A minibinder against a DUF5872 domain-containing protein

The target was a DUF5872 domain-containing protein, represented by a sequence that may cover just one of its domains.

Target sequence: MQIELKIILLNNRMKIYFKDYPEFKPNITPKEMFEIGIMGGSYFREIKSPKTKKTYKNHHKKFKFLNNISKEKLTKQTYDKNINFYKVEVGTSYEFWMSKNWIKEEYDPYGWIQWYCNFYQGRRTDDDLRQINRWKKSTGPKGRFRNQLQRKINEVGSNNEKIYPRLRQTLLHWGFDSRKMKVNK

The binder was a miniprotein of 66 residues with three helices.

Starting design: VTFSEEEQDLLDSIEFALMSLSREEFEEFKEKYGDEFDRLLSGELKENFPEIARKELAFLMSFLEQ

Backbone model:
């Protein structure tokens, strides 16, 4: 029996909740991530693994919540930073990711965002704990990227969206919309 | 080779930063620190691990703090 995603409307906000992994707390859905602009519009382009020689294509079609999103935001041949919400280039070393075994092709050949798409729609695997721990270490409440941005917005005294746009785009690729952050006292 | 929790956290942070770079920034890291990073991963530099790993991580994070 798969544990399903629950989306709860609370104070005019969608809230993402996973009953079996309540510690995993992204604040933006996979659909919203692709709509707002991630990975230069090229995330689900056709790729060939240098390690296994397998070709991967059309994996976006496995996710009905992506059906009405423009191809320019899903399968663009070339990374276009202007598609990204923050208009910056981040995460374009994909072939290196595969060569270092950071990608487990048997689960998610496109990486963490593909894992999040699958997990969001109810897939559960032996790889889930590893992928959630990577999120916790990068983007969770004590994550490296999130803490770095939090320290800067506290120092400045405001959550100005022009502060560290590259880090903000990176957090967005990890399912975290930094516009929702607050200055901590 | 076996890494402590603290060592693995530093390595994971370096991994996340590397995954977030542009192609040009990644090539700059590889040129400056690639051999040293491979030696960190192999365990060859275990005695000086925290100092070396934190230096590499600070370099990488400087790209993202823009």

The site on the target combined aromatic residues, including Phe96, Trp102, Phe145 and Trp174, with the basic side chains of Lys100, Arg134, Lys137, Arg144 and Arg166. A loop from Glu89 to Ser93 offered backbone groups for hydrogen bonding. All structures and effects described here were computed, and none was confirmed by experiment.

In the starting design, the binder's first helix laid Phe16, Leu18 and Met19 against the aromatic residues, and the turn after it paired with the target loop. The second helix ran past target Phe96 and Lys100, and the third past Phe145, Gln148 and Tyr164. Each variant was made by editing the binder and was compared with the best design so far.

The first variant, Glu15→Lys/Leu41→Glu/Glu47→Asp, had a positive predicted effect. Binder position 15 gave up a salt bridge to target Arg134 but stayed against Trp102. In the second helix, Leu41 had lacked a steady partner, whereas Glu41 formed a salt bridge with target Lys100 and a hydrogen bond with Trp102. Loop position 47 remained out of contact. The new carboxylate at 41 was a plausible source of the gain, although the edits were not tested separately. All three were carried forward.

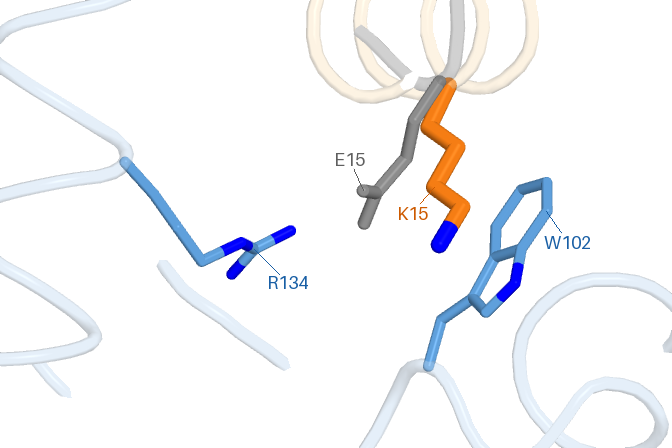
Glu15→Lys beside target Trp102 and Arg134, with the old side chain in gray, the new one in orange and target residues in blue. Only one of the repeated predictions is pictured each time, with dashes for its possible hydrogen bonds; the text counts only contacts that most of the models share.

For Glu65→Leu, the predicted effect was also positive. At the end of the third helix, the glutamate had hydrogen-bonded to target Gln148; leucine lost that bond and rested against Gln148 and Tyr164. A nonpolar side chain probably suited the neighboring aromatic ring better than a charge did. Elsewhere, binder Phe16 traded target Arg134 for Thr170, Ala17 met Phe145, and Asp9 switched its salt bridge from Lys137 to Arg144. Leu65 was kept.

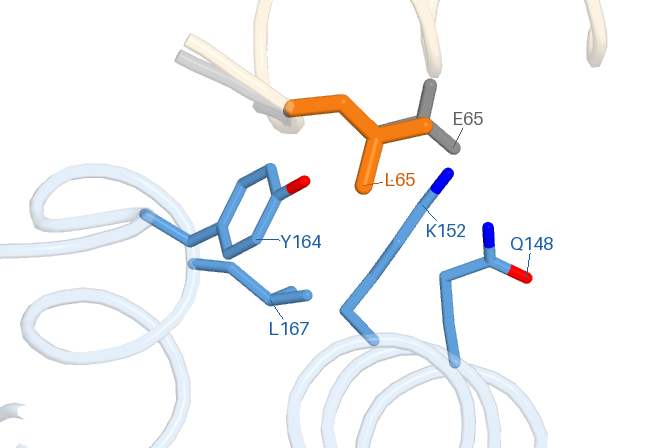
Glu65→Leu with target Gln148, Lys152, Tyr164 and Leu167.

Arg54→Glu was neutral in the prediction. Neither side chain at this third-helix position made lasting contact with the target, which probably explained why a full reversal of charge mattered so little. The best design so far stayed as it was.

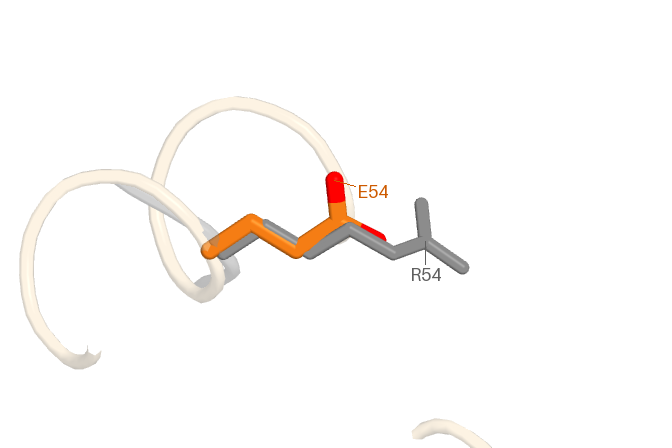
Arg54→Glu, with no target residue near enough to be drawn.

Asp9→Gln/Phe16→Ala/Leu57→Asp had a strongly negative predicted effect and was discarded. The variant could not be placed reliably on the target, so only the earlier contacts offered an explanation. Binder Phe16 had sat among target Ser138, Phe145, Thr170 and Trp174, while Asp9 and Leu57 had both engaged Arg144. Alanine would leave much of the ring's space empty, but removing a salt bridge or placing a charge at 57 could also have contributed.

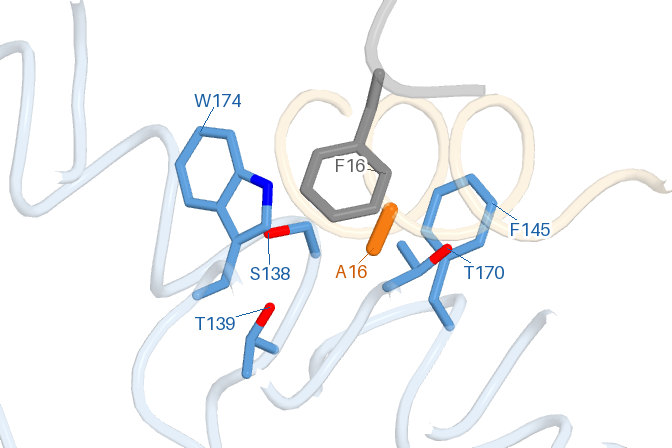
Phe16→Ala, laid onto the earlier design's pose, among target Ser138, Thr139, Phe145, Thr170 and Trp174.

With Gln8→Arg/Arg23→Phe/Phe37→Leu, the predicted effect was negative. Binder position 8 lost a glancing contact with target Lys137. Phe23 retained the backbone hydrogen bonds to target Glu89 and Thr92, and Leu37 still touched Trp102, although binder Glu41 lost its hydrogen bond to that tryptophan. The smaller residue at 37 may have supported this region less well, or Arg8 may have been unwelcome near a basic surface. None of the edits was retained.

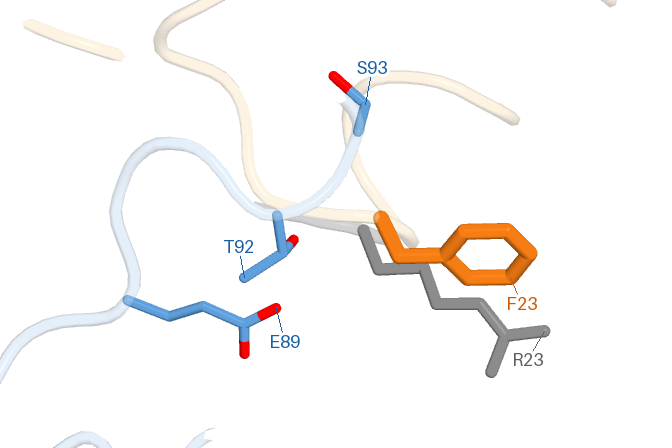
Arg23→Phe beside target Glu89, Thr92 and Ser93.

Lys15→Glu/Glu41→Leu/Leu65→Glu restored three starting residues, with a negative predicted effect. Binder Glu15 and Glu65 formed hydrogen bonds to target Trp102 and Gln148, respectively, but Leu41 abandoned the links to Lys100 and Trp102. Binder Ala17 also parted from target Phe145, and Phe37 from Trp102. The new hydrogen bonds apparently did not repay these losses, and Lys15, Glu41 and Leu65 stayed.

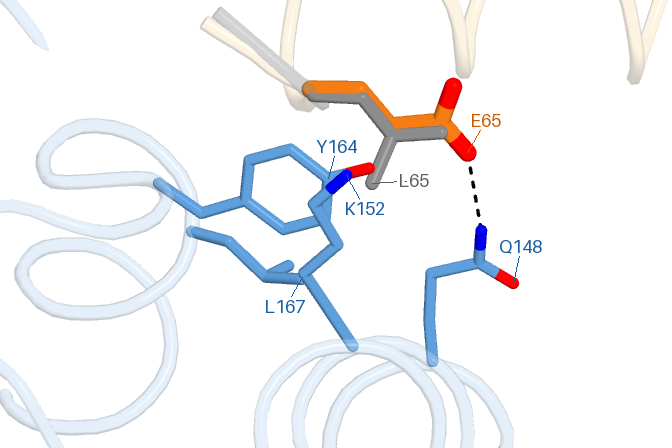
Leu65→Glu with target Gln148, Lys152, Tyr164 and Leu167.

The prediction for Arg23→Lys/Lys30→Gln/Arg54→Glu was essentially unchanged. Binder position 23 held target Glu89 and Thr92 through backbone hydrogen bonds, which lysine preserved along with the positive charge. Positions 30 and 54 had no stable partner before or after. The variant was set aside.

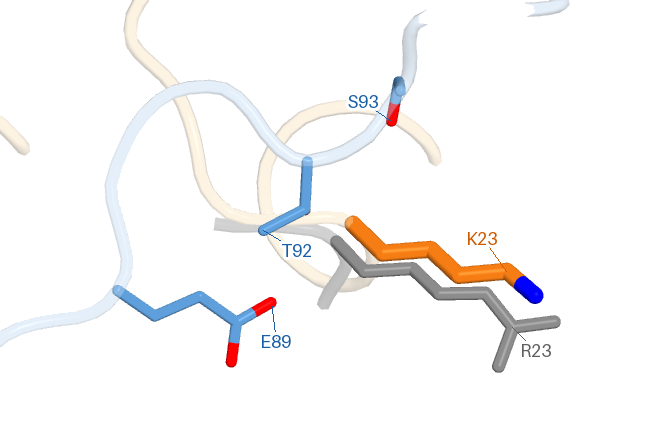
Arg23→Lys beside target Glu89, Thr92 and Ser93.

Ser13→Leu likewise had a neutral predicted effect. This first-helix serine had hydrogen-bonded to target Arg144 and touched both it and Phe145; leucine kept only the packing with Arg144. Nearby, binder Phe16 left target Thr170 and gained Arg134 and Lys137, a rearrangement that may have offset the lost bond. Serine was retained.

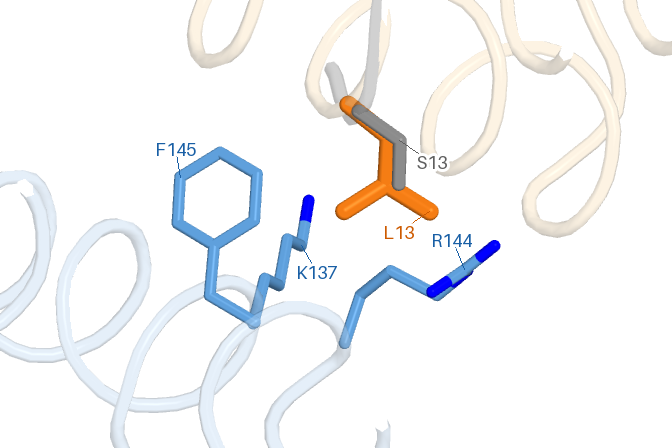
Ser13→Leu with target Lys137, Arg144 and Phe145.

Leu18→Tyr made no appreciable difference to the prediction. From the first helix, the larger ring reached target Phe96 as well as Trp102, but binder Glu41 lost its bonds to Lys100 and Trp102. Added aromatic packing seemed to be balanced by lost polar contacts, and the edit was not adopted.

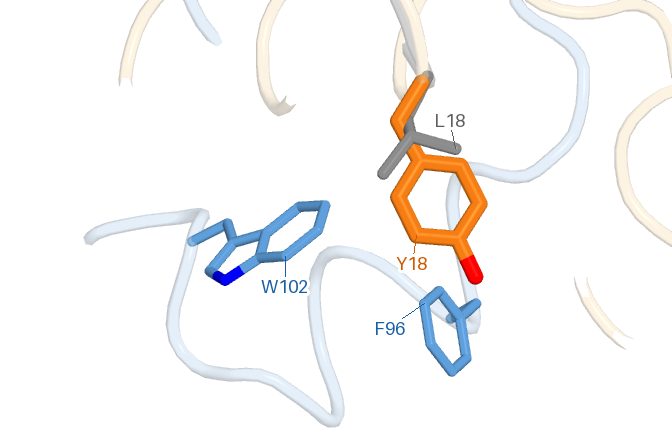
Leu18→Tyr beside target Phe96 and Trp102.

Together, Leu21→Val/Ser22→Gly/Asp38→Tyr gave a neutral predicted effect. In the binder's turn, Val21 kept the backbone pairing with target Gly91 but not Thr92, and Gly22 only grazed the loop where serine had leaned on Glu89. Tyr38 merely brushed target Lys100, which lost its salt bridges to binder positions 38 and 41. The contacts did not explain why these losses were tolerated. The edits were not carried forward.

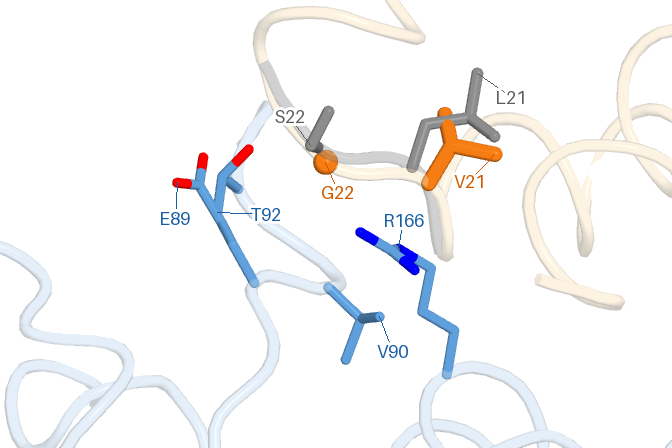
Leu21→Val/Ser22→Gly with target Glu89, Val90, Thr92 and Arg166.

The predicted effect of Phe26→Tyr was negative. Either ring, projecting from the second helix, lay against target Ser93 and Phe96, but with tyrosine binder Arg23 lost its backbone hydrogen bond to Glu89. The added hydroxyl may have made the side chain too long to sit comfortably beside the target loop. The edit was dropped.

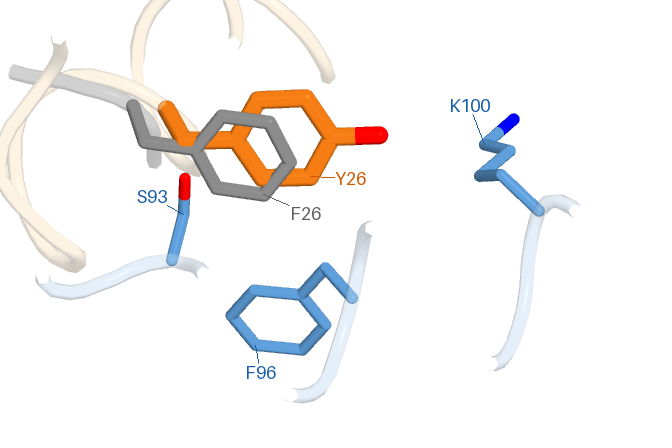
Phe26→Tyr beside target Ser93, Phe96 and Lys100.

Phe16→Glu/Ser22→Thr/Leu57→Val was strongly negative in the prediction and was rejected. No dependable arrangement of the complex emerged. Glutamate at binder position 16 would bring a charge into the space lined by target Phe145 and Trp174, where shedding its water would probably be costly. Effects from the other edits, at positions that had touched target Glu89 and Arg144, could not be excluded.

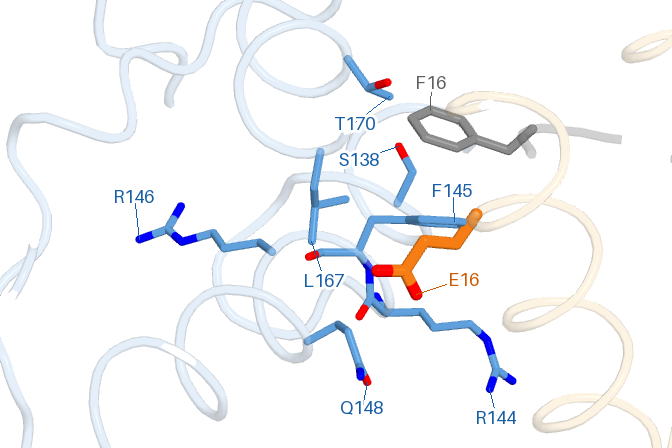
Phe16→Glu, laid onto the earlier design's pose, with target residues including Ser138, Phe145, Leu167 and Thr170.

For Leu10→Glu, the predicted effect was neutral. The first-helix leucine had scarcely reached target Arg144, whereas glutamate formed a salt bridge with it. Binder Asp9 meanwhile moved from Arg144 to Lys137, and Met19 lost contact with Trp102. The arginine had exchanged one acidic partner for another, which may explain the lack of gain. Leu10 remained.

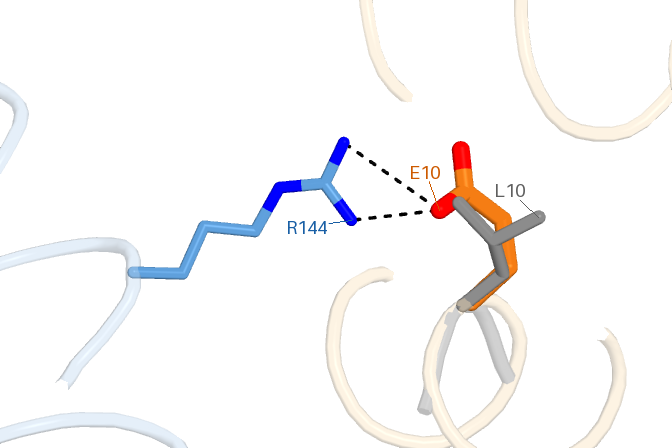
Leu10→Glu beside target Arg144.

Ser13→Leu/Phe16→Ile/Ser20→Gly produced a negative predicted effect. Binder Ile16 still reached target Ser138, Phe145 and Trp174 and added Arg134, but neither it nor Gly20 retained contact with Thr170. The backbone hydrogen bond at binder position 20 shifted from target Arg166 to Gly91, and Leu13 again lacked the bond to Arg144. Because Ser13→Leu alone had been neutral, poorer packing at 16 or 20 was the likelier cause. The variant was discarded.

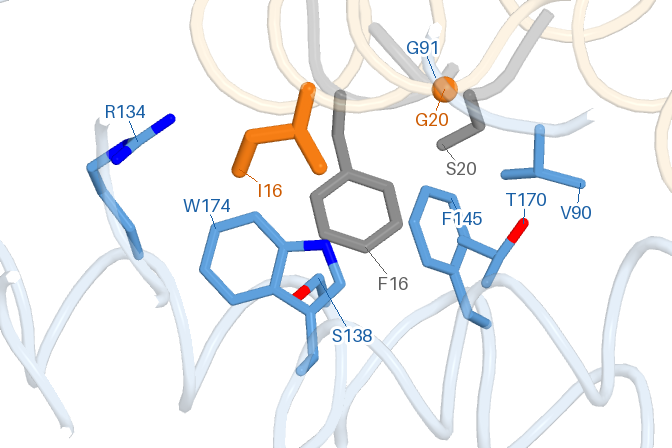
Phe16→Ile/Ser20→Gly with target residues including Gly91, Arg134, Phe145, Thr170 and Trp174.

Glu25→Asp/Phe26→Thr/Arg54→Glu had a positive predicted effect. Binder Thr26 preserved the packing against target Ser93 and Phe96 and added a hydrogen bond to Ser93, while the shorter Asp25 kept the salt bridge to Arg166. Binder Lys30 now lay against target Phe96, and Gln66 packed against Arg166 and hydrogen-bonded to it. Threonine carries its hydroxyl close to the backbone, which may have suited a space where tyrosine fared poorly. Glu54 had no steady contact and had been neutral alone, so the gain probably arose at 25, 26 or both. All three edits were kept.

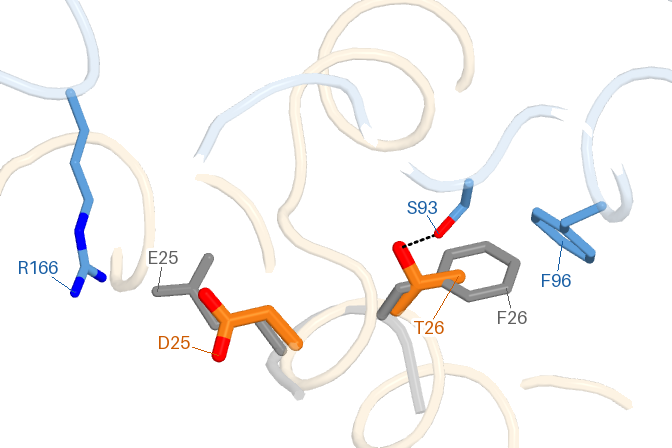
Glu25→Asp/Phe26→Thr with target Ser93, Phe96 and Arg166.

Gln66→Asn left the prediction about the same. The shorter terminal residue held target Arg166 only through a backbone hydrogen bond, and binder Asp25 and Phe63 lost their links to that arginine. These losses did not account for the neutral result. Glutamine was retained.

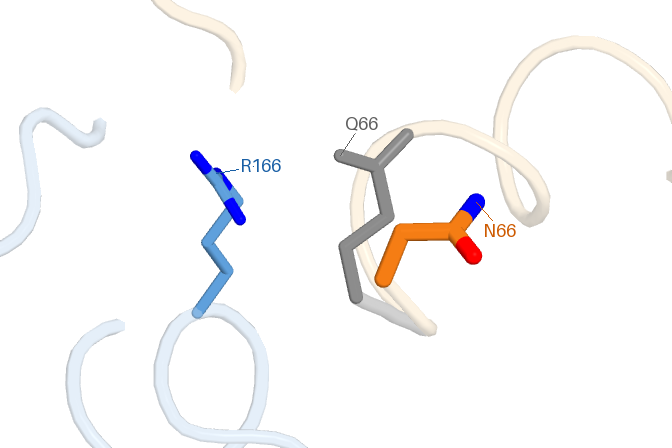
Gln66→Asn beside target Arg166.

The best design overall carried Glu15→Lys/Glu25→Asp/Phe26→Thr/Leu41→Glu/Glu47→Asp/Arg54→Glu/Glu65→Leu. Relative to the start, the combined predicted effect was strongly positive, and the interface was modelled with confidence.

Final design: VTFSEEEQDLLDSIKFALMSLSREDTEEFKEKYGDEFDRLESGELKDNFPEIAEKELAFLMSFLLQ

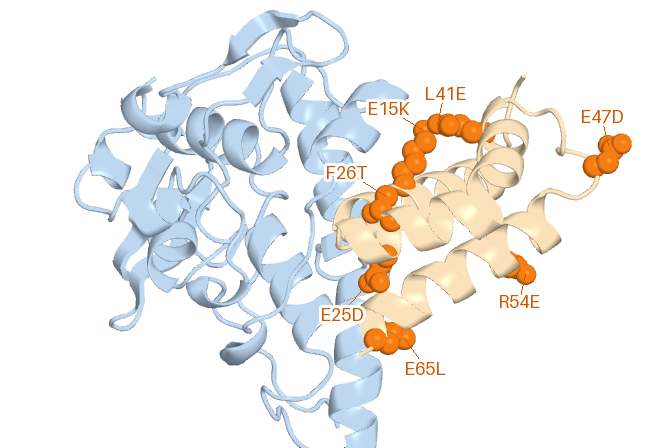
The whole final complex, with the target in pale blue, the binder in pale orange and side chains that differ from the start as orange spheres.

Against this target, the predictions favored a nonpolar center, with binder Phe16 against target Phe145 and Trp174. Binder Ala17, Met61 and Leu64 added packing on Phe145, while Leu18, Met19 and Phe37 covered Trp102. Leucine was preferred to glutamate at binder position 65, the only gain traced to a single edit.

Around that center, the favored design paired the backbone of binder residues 20, 21 and 23 with the target loop and matched acids to the target's bases: Asp9 and Asp12 to Lys137, Asp25 to Arg166, and Asp38 and Glu41 to Lys100. Lysine at 15 and a small, hydrogen-bonding threonine at 26 each belonged to a favorable combination, whereas an extra acid at 10 or a larger ring at 18 brought no benefit.

The predictions disfavored tyrosine at 26 and every variant that replaced Phe16, most severely those that put alanine or glutamate there and also changed Leu57. Although neither of those two positions was edited alone, the pattern favored keeping an aromatic ring at 16 and leucine at 57.